# Mutating a minibinder against a Lederbergia citrea core-binding domain protein

The target was the core-binding (CB) domain-containing protein from Lederbergia citrea.

Target sequence: MGALKEQSRYDLLLAQFQYSDLYLNEKTKRSLERIRTFLYEETDVHYLVFIRQETLIQYLQYHRSKKFNRISFIQAINDIKIFLFFLKSKKEITSIPKIDLSLQNLNLWINL

Starting minibinder sequence: SMSIKELDAEIDSVKKELKANHNYFQGKKASIREASGNSAAGKEAIARVDARQAEVEEKHILEIIELAEEIRDQQ

Co-folded model of the target and the binder:
């Protein structure tokens, strides 16, 4: 039941992460691939237009909780910055979520 | 390598610096508003301070998180 839906969602996500006309370095490609994999494996996201700040926080929490293949918090933040820049390149996305690393939100970041 | 006690002390030190810098930037923006009101030049000066403040606060928050991660890894 869930497996059939997940196959279709995999294809939808893969299609949305195509950047055929962009010249991207390998670090950028790896960052986007880590996020695509996370969205498929750890969330129910079908379309990038529906990604919210909550999803970005989940990405940070995911890498903090991993036992294996863990990346640093700084690397995870950099992945998100690259992803948000990528989202800006997609004309159908009009609202880009934010990550606000400020004193006002300090307790949020400490408690992830 | 720092002990957990030393890491906690460093976190407290960075928090104090973060709060002090926040207050500094708030004061700087208040001075600009007093001198320039809502002029275009004043708004642009505020925007530049906002950008610098965001950069400084992000740096300190990332420092705090890395120290907290080190404590977590030692436990």
């Amino acid at each position: 039941m869930g497996a059939l839906k997940e196959q279709s969602r995999y294809d939808l996500l893969l299609a949305q992460f195509q950047y055929s006309d962009l010249y991207l370095n390998e670090k950028t490609k790896r960052s986007l691939e880590r996020i695509r994999t996370f969205l498929y494996e750890e969330t129910d996201v079908h379309y990038l237009v529906f990604i919210r700040q909550e999803t970005l926080i989940q990405y940070l929490q995911y890498h903090r909780s991993k036992k294996f293949n863990r990346i640093s918090f700084i690397q995870a933040i950099n992945d998100i910055k690259i992803f948000l820049f990528f989202l800006k390149s997609k004309k159908e996305i009009t609202s880009i979520p934010k990550i606000d690393l400020s004193l006002q939100n300090l307790n949020l970041w400490i408690n992830l | 390598s720092m002990s957990i006690k030393e890491l906690d002390a460093e976190i407290d030190s960075v928090k104090k610096e973060l709060k002090a810098n926040h207050n500094y930037f708030q004061g700087k923006k208040a001075s600009i508003r007093e001198a320039s009101g809502n002029s275009a030049a004043g708004k642009e000066a505020i925007a530049r301070v906002d950008a610098r403040q965001a950069e400084v606060e992000e740096k300190h928050i990332l420092e705090i998180i890395e120290l907290a991660e080190e404590i977590r890894d030692q436990q």

All structures and binding outcomes here were predicted by computer, not measured.

## Mutant 1: E66S

In the starting design, the first template, Glu66 on binder helix 2 rested against target Ile74. With serine there, computed binding stayed about level. Ser66 only grazed Ile74, suggesting that this contact contributed little. The template was unchanged.

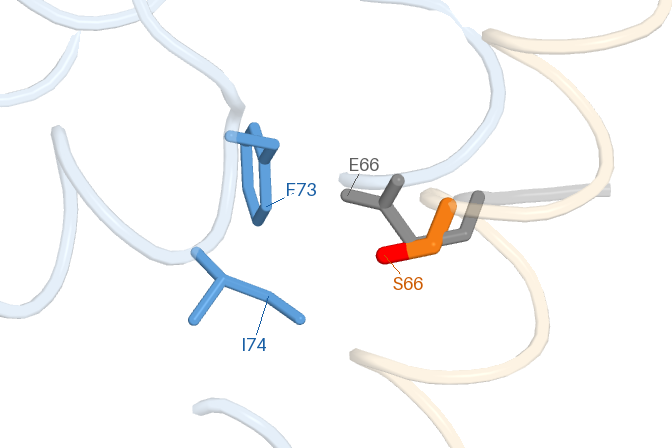
E66S near target Phe73 and Ile74, with the old side chain gray, the new one orange and target residues blue. Only one of the repeated predictions is pictured each time, with dashes for its possible hydrogen bonds; the discussion ignores those that don't recur across predictions.

## Mutant 2: I61V

Binder Ile61, on helix 2, lay against target Leu101, Ser102 and Trp109. Computed binding went up with valine, and this mutant became the template.

Val61 kept Leu101 and Ser102 but exchanged Trp109 for Leu106, which binder Ile64 now reached too. Removing one carbon probably let the helix settle closer to this hydrophobic patch.

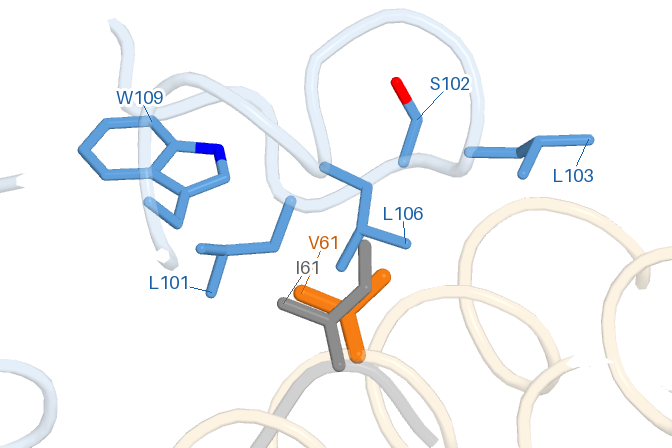
I61V among target Leu101, Ser102, Leu103, Leu106 and Trp109.

## Mutant 3: E58Y and L62Y

On binder helix 2, Glu58 formed a salt bridge with target Lys81 and met Leu101 through packing and a backbone hydrogen bond. Leu62 touched target Phe73, Ile74 and Leu101. The double mutant was far inferior by the score and was discarded.

No reliable complex was predicted. Losing the salt bridge or crowding the site with aromatic rings could each have been responsible.

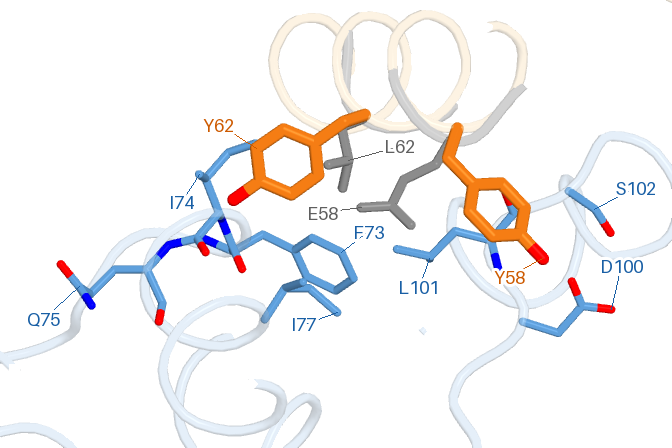
E58Y and L62Y overlaid on the template's pose, near target Phe73, Ile74, Ile77 and Leu101.

## Mutant 4: L18I and R72E

Binder Leu18, on helix 1, contacted target Leu103, while Arg72, on helix 2, sat near the similarly charged target Arg64. Computed binding dropped steeply, so neither mutation was kept.

The binder's placement became uncertain. Reversing the charge might have been expected to help beside Arg64, but either that or the altered branching at position 18 may have done harm.

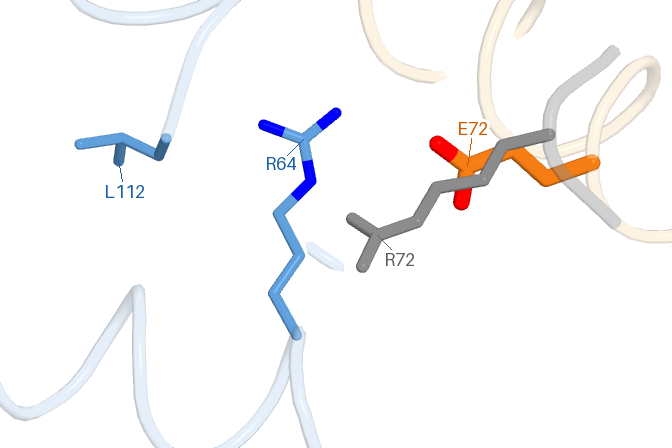
R72E overlaid on the template's pose, near target Arg64 and Leu112.

## Mutant 5: E58V

This mutation replaced only binder Glu58, the partner of target Lys81 and Leu101. Computed binding fell sharply, and the template stood.

No convincing pose emerged. Valine is short and uncharged, so the likely cost was a carboxylate able to reach Lys81.

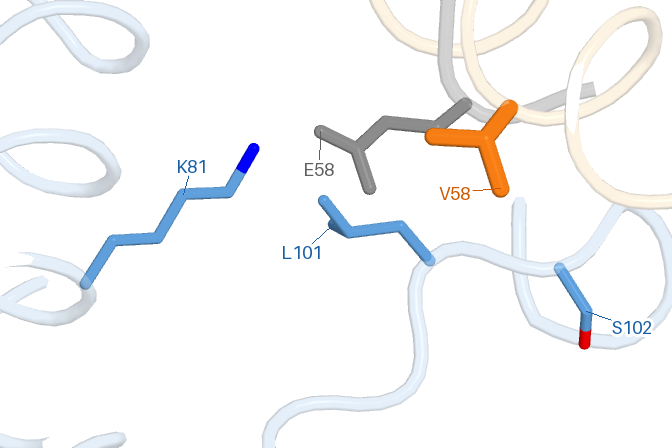
E58V near target Lys81, Leu101 and Ser102.

## Mutant 6: D73A

Asp73, near the end of binder helix 2, made a salt bridge with target Arg70. The alanine mutant was about equal by the score and was not adopted.

Ala73 had no persistent target contact. An ion pair at the rim, competing with water, was probably worth little.

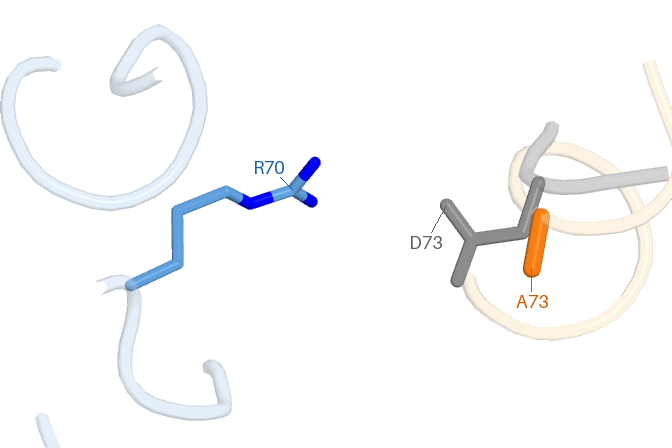
D73A beside target Arg70.

## Mutant 7: E66S and A68D

Both positions lay on binder helix 2, where Glu66 touched target Ile74 and Ala68 had no lasting partner. This pair proved superior by the score and gave the new template.

Ser66 again just brushed Ile74, while Asp68 formed a salt bridge with target Arg64. Binder Glu69 also gained packing against target Phe73, and binder Arg72 hydrogen-bonded to the backbone of target Ile110 and Leu112. Since E66S alone had been neutral, A68D was the likelier contributor, perhaps by offsetting the neighboring arginines' charges.

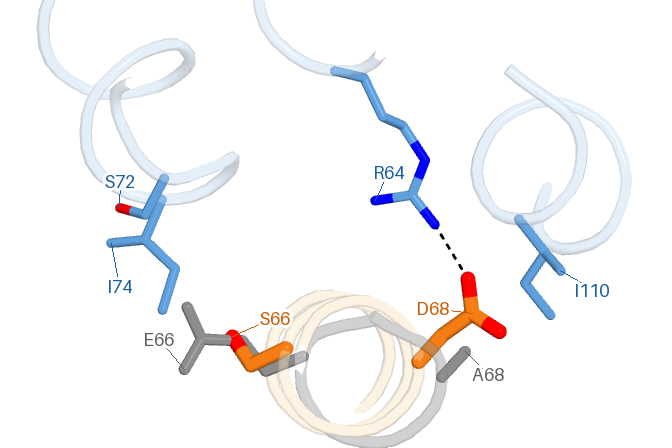
E66S and A68D with target Arg64, Ser72, Ile74 and Ile110.

## Mutant 8: I64Q and E69D

On binder helix 2, Ile64 leaned on target Leu106 and Ile110. Glu69 paired with target Arg64 and Arg70, packed against Phe73 and hydrogen-bonded to its backbone. Computed binding went far down, and the mutant was dropped.

The prediction offered no dependable pose. Glutamine put a polar group on a hydrophobic patch, and aspartate shortened a well-connected side chain; either could explain the loss.

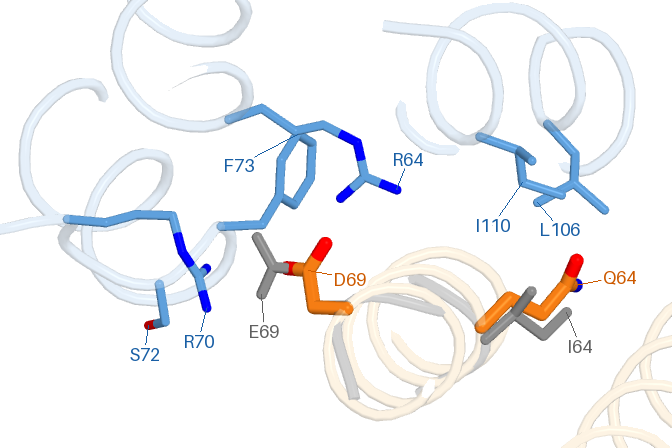
I64Q and E69D overlaid on the template's pose, near target Arg64, Arg70, Phe73, Leu106 and Ile110.

## Mutant 9: K5A

Lys5, early in binder helix 1, made no sustained contact with the target. Computed binding hardly moved, leaving the template as it was. Ala5 also lacked a partner, as expected away from the interface.

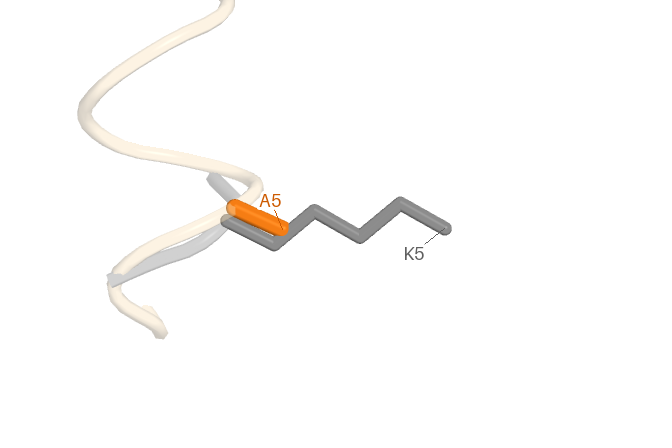
K5A, with no target residue near enough to draw.

## Mutant 10: L18Q and I64M

Binder Leu18 covered target Leu103, and binder Ile64 covered Leu106 and Ile110. By the score, the mutant was greatly inferior, and it was set aside.

It could not be placed with confidence. Polar glutamine may have suited Leu103 poorly, or flexible methionine may have packed less snugly than isoleucine; their effects could not be separated.

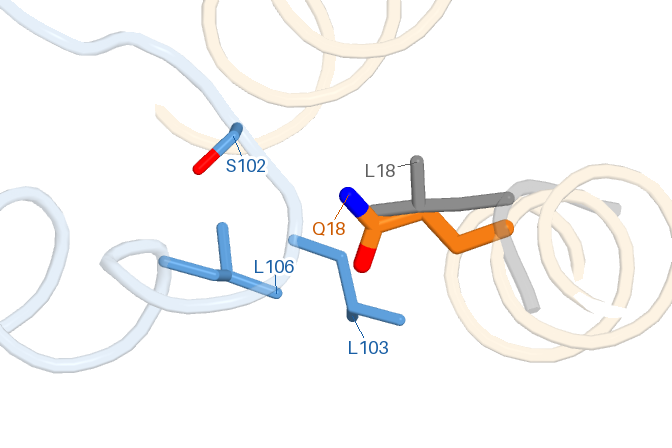
L18Q overlaid on the template's pose, near target Ser102, Leu103 and Leu106.

## Mutant 11: E58D

Aspartate preserved the charge of binder Glu58, which bridged to target Lys81 and lay against Leu101, while removing one methylene. Computed binding plunged, and glutamate was retained.

Again no trustworthy pose appeared. Taken with E58V, this suggested that position 58 needed length as well as charge.

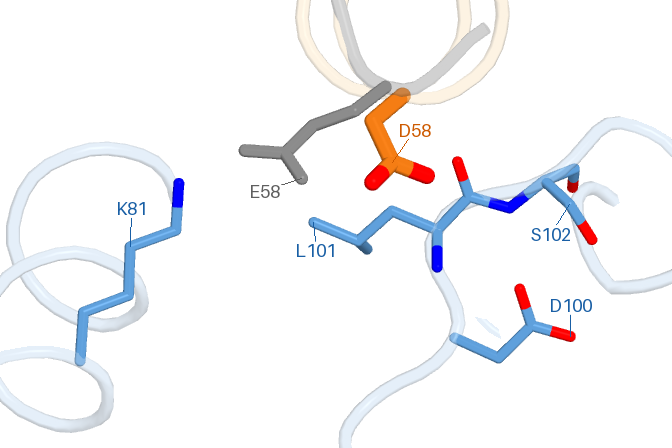
E58D overlaid on the template's pose, near target Lys81 and Leu101.

## Mutant 12: R72D

Binder Arg72 sat close to target Arg64 and hydrogen-bonded to the backbone of Ile110 and Leu112. Aspartate sent computed binding sharply down and was rejected.

The complex was no longer well defined. A short acid cannot donate hydrogen bonds to backbone carbonyls as arginine can, which probably outweighed any relief of repulsion.

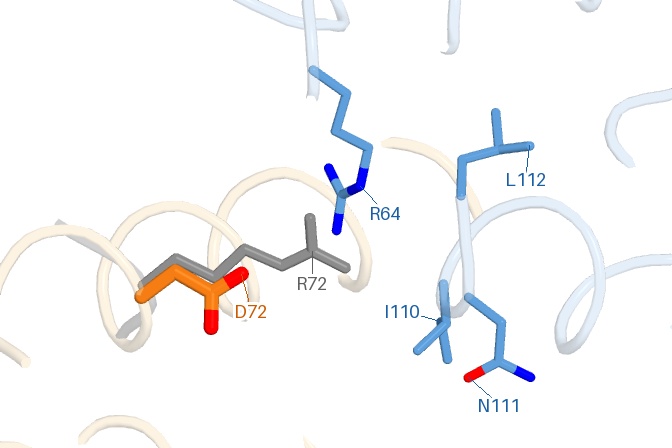
R72D overlaid on the template's pose, near target Arg64, Ile110 and Leu112.

## Mutant 13: H22F

His22, on binder helix 1, touched target Leu103. The phenylalanine mutant was inferior by the score and was not carried forward.

Phe22 still met Leu103, but binder Lys19 lost that residue, Val61 lost target Ser102, and Glu58 lost its backbone hydrogen bond with Leu101. The larger ring may have nudged the binder off this target loop.

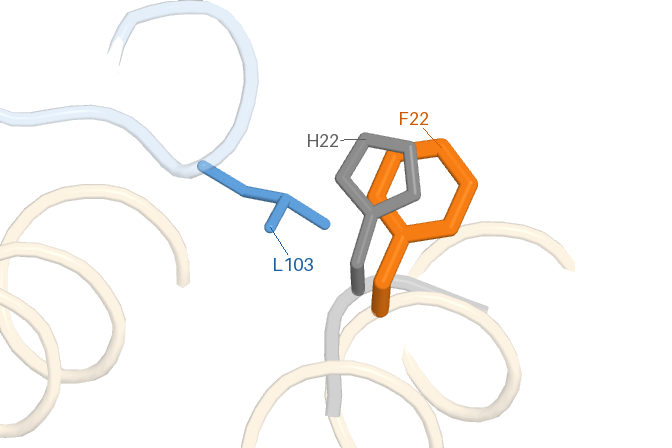
H22F beside target Leu103.

## Mutant 14: D68W and R72A

Binder Asp68 paired with target Arg64, and binder Arg72 held the backbone of Ile110 and Leu112. Computed binding declined heavily, so the template remained.

The binder took a different pose. Trp68 contacted target Leu60, His63, Arg64, Ser72, Phe73 and Leu112 and hydrogen-bonded to the Ile71 backbone, while Ala72 touched target Ser72. These new contacts apparently could not replace the original arrangement, though neither mutation was tested alone.

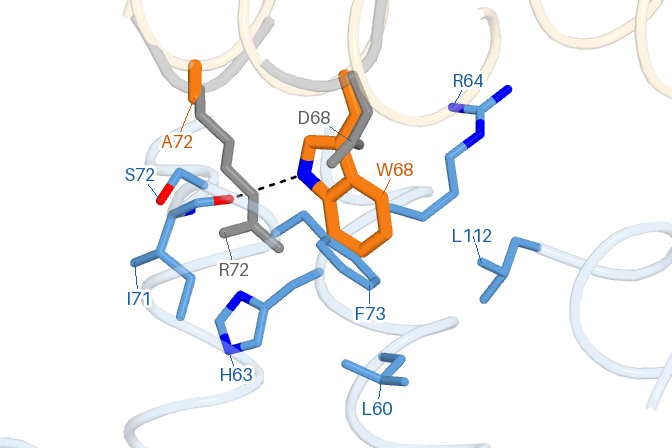
D68W and R72A with the old binder overlaid on the new pose, near target Leu60, His63, Arg64, Phe73 and Leu112.

## Mutant 15: L62V

Binder Leu62 spanned target Phe73, Ile74 and Leu101. Valine came out far inferior by the score, and leucine stayed.

Val62 reached only Ile74. It was probably too short to fill this hydrophobic site.

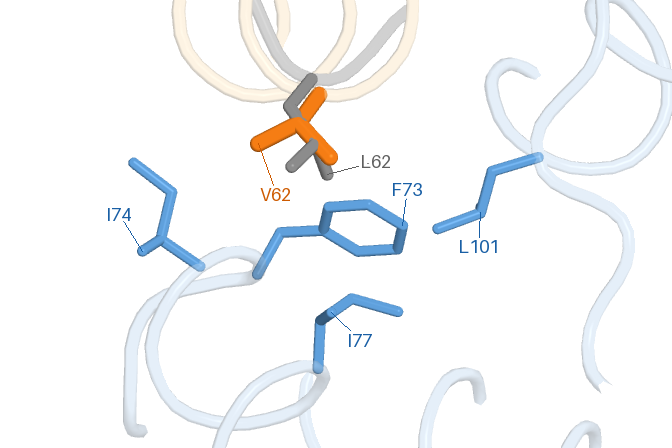
L62V among target Phe73, Ile74, Ile77 and Leu101.

## Mutant 16: K15L and V61T

Lys15, on binder helix 1, lay against target Leu106, as did binder Val61, which also touched Leu101 and Ser102. A large fall in computed binding ruled out the pair.

No credible pose was found. Threonine resembles valine in shape but would bring a hydroxyl among the leucines, a plausible penalty, although K15L may also have contributed.

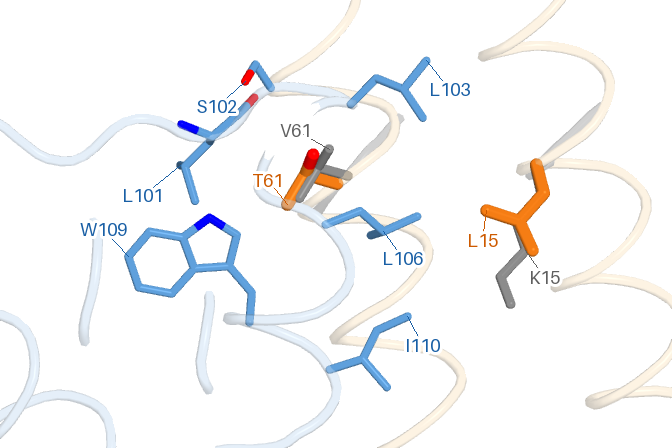
K15L and V61T overlaid on the template's pose, near target Leu101, Ser102, Leu103 and Leu106.

## Mutant 17: A20I and I65L

Ala20, on binder helix 1, had no stable target contact, whereas Ile65, on helix 2, nestled against target Phe73, Trp109 and Ile110. Computed binding went up, and both mutations entered the template.

Ile20 remained out of contact, and Leu65 kept the same partners. Binder Leu62 shifted from target Phe73 and Ile74 to Ile77, Ser66 settled against Ile74, and Asp68 lost its salt bridge with Arg64. Leucine's different branching may have allowed this repacking, but neither mutation was isolated, and the contacts did not clearly explain the gain.

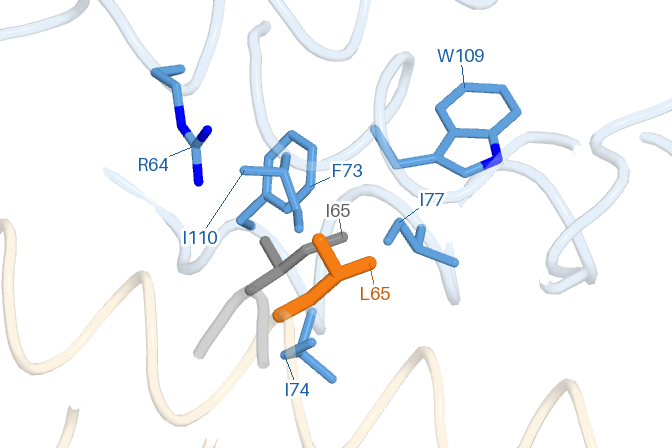
I65L with target Phe73, Ile74, Ile77, Trp109 and Ile110.

## The final design

Mutant 17 was the best overall, carrying A20I, I61V, I65L, E66S and A68D. Its computed binding was far superior to the start's, and its interface was predicted with confidence.

Final sequence: SMSIKELDAEIDSVKKELKINHNYFQGKKASIREASGNSAAGKEAIARVDARQAEVEEKHVLEILSLDEEIRDQQ

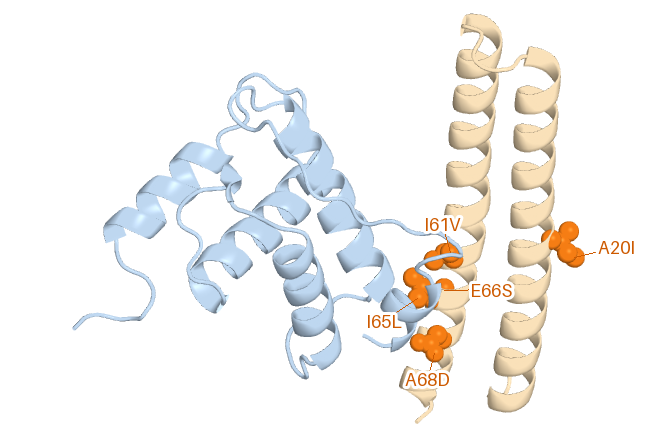
The final complex, with the target pale blue, the binder pale orange and side chains differing from the start as orange spheres.

## What the predictions favored for this target

The predictions favored a closely fitted aliphatic face on binder helix 2: Val61 against target Leu101 and Leu106, Leu62 against Ile77 and Leu101, Ile64 against Leu106 and Ile110, and Leu65 against Phe73, Trp109 and Ile110. Size mattered, as valine helped at position 61 but hurt at 62. On helix 1, Leu18 and His22 covered target Leu103, and Lys15 met Leu106.

Long charged side chains flanked this face. Binder Glu58 reached target Lys81, Arg72 bonded to the Ile110 backbone despite the nearby Arg64, and Glu69 met the Phe73 backbone, though position 69 was never tested alone. Binder positions 5, 66 and 73 tolerated small residues.

The predictions argued against shortening binder residues 58 or 62, placing an acid at 72, or putting phenylalanine at 22. Polar replacements at 18, 61 and 64 and bulky aromatics on helix 2 also looked unfavorable, but that evidence came only from double mutants.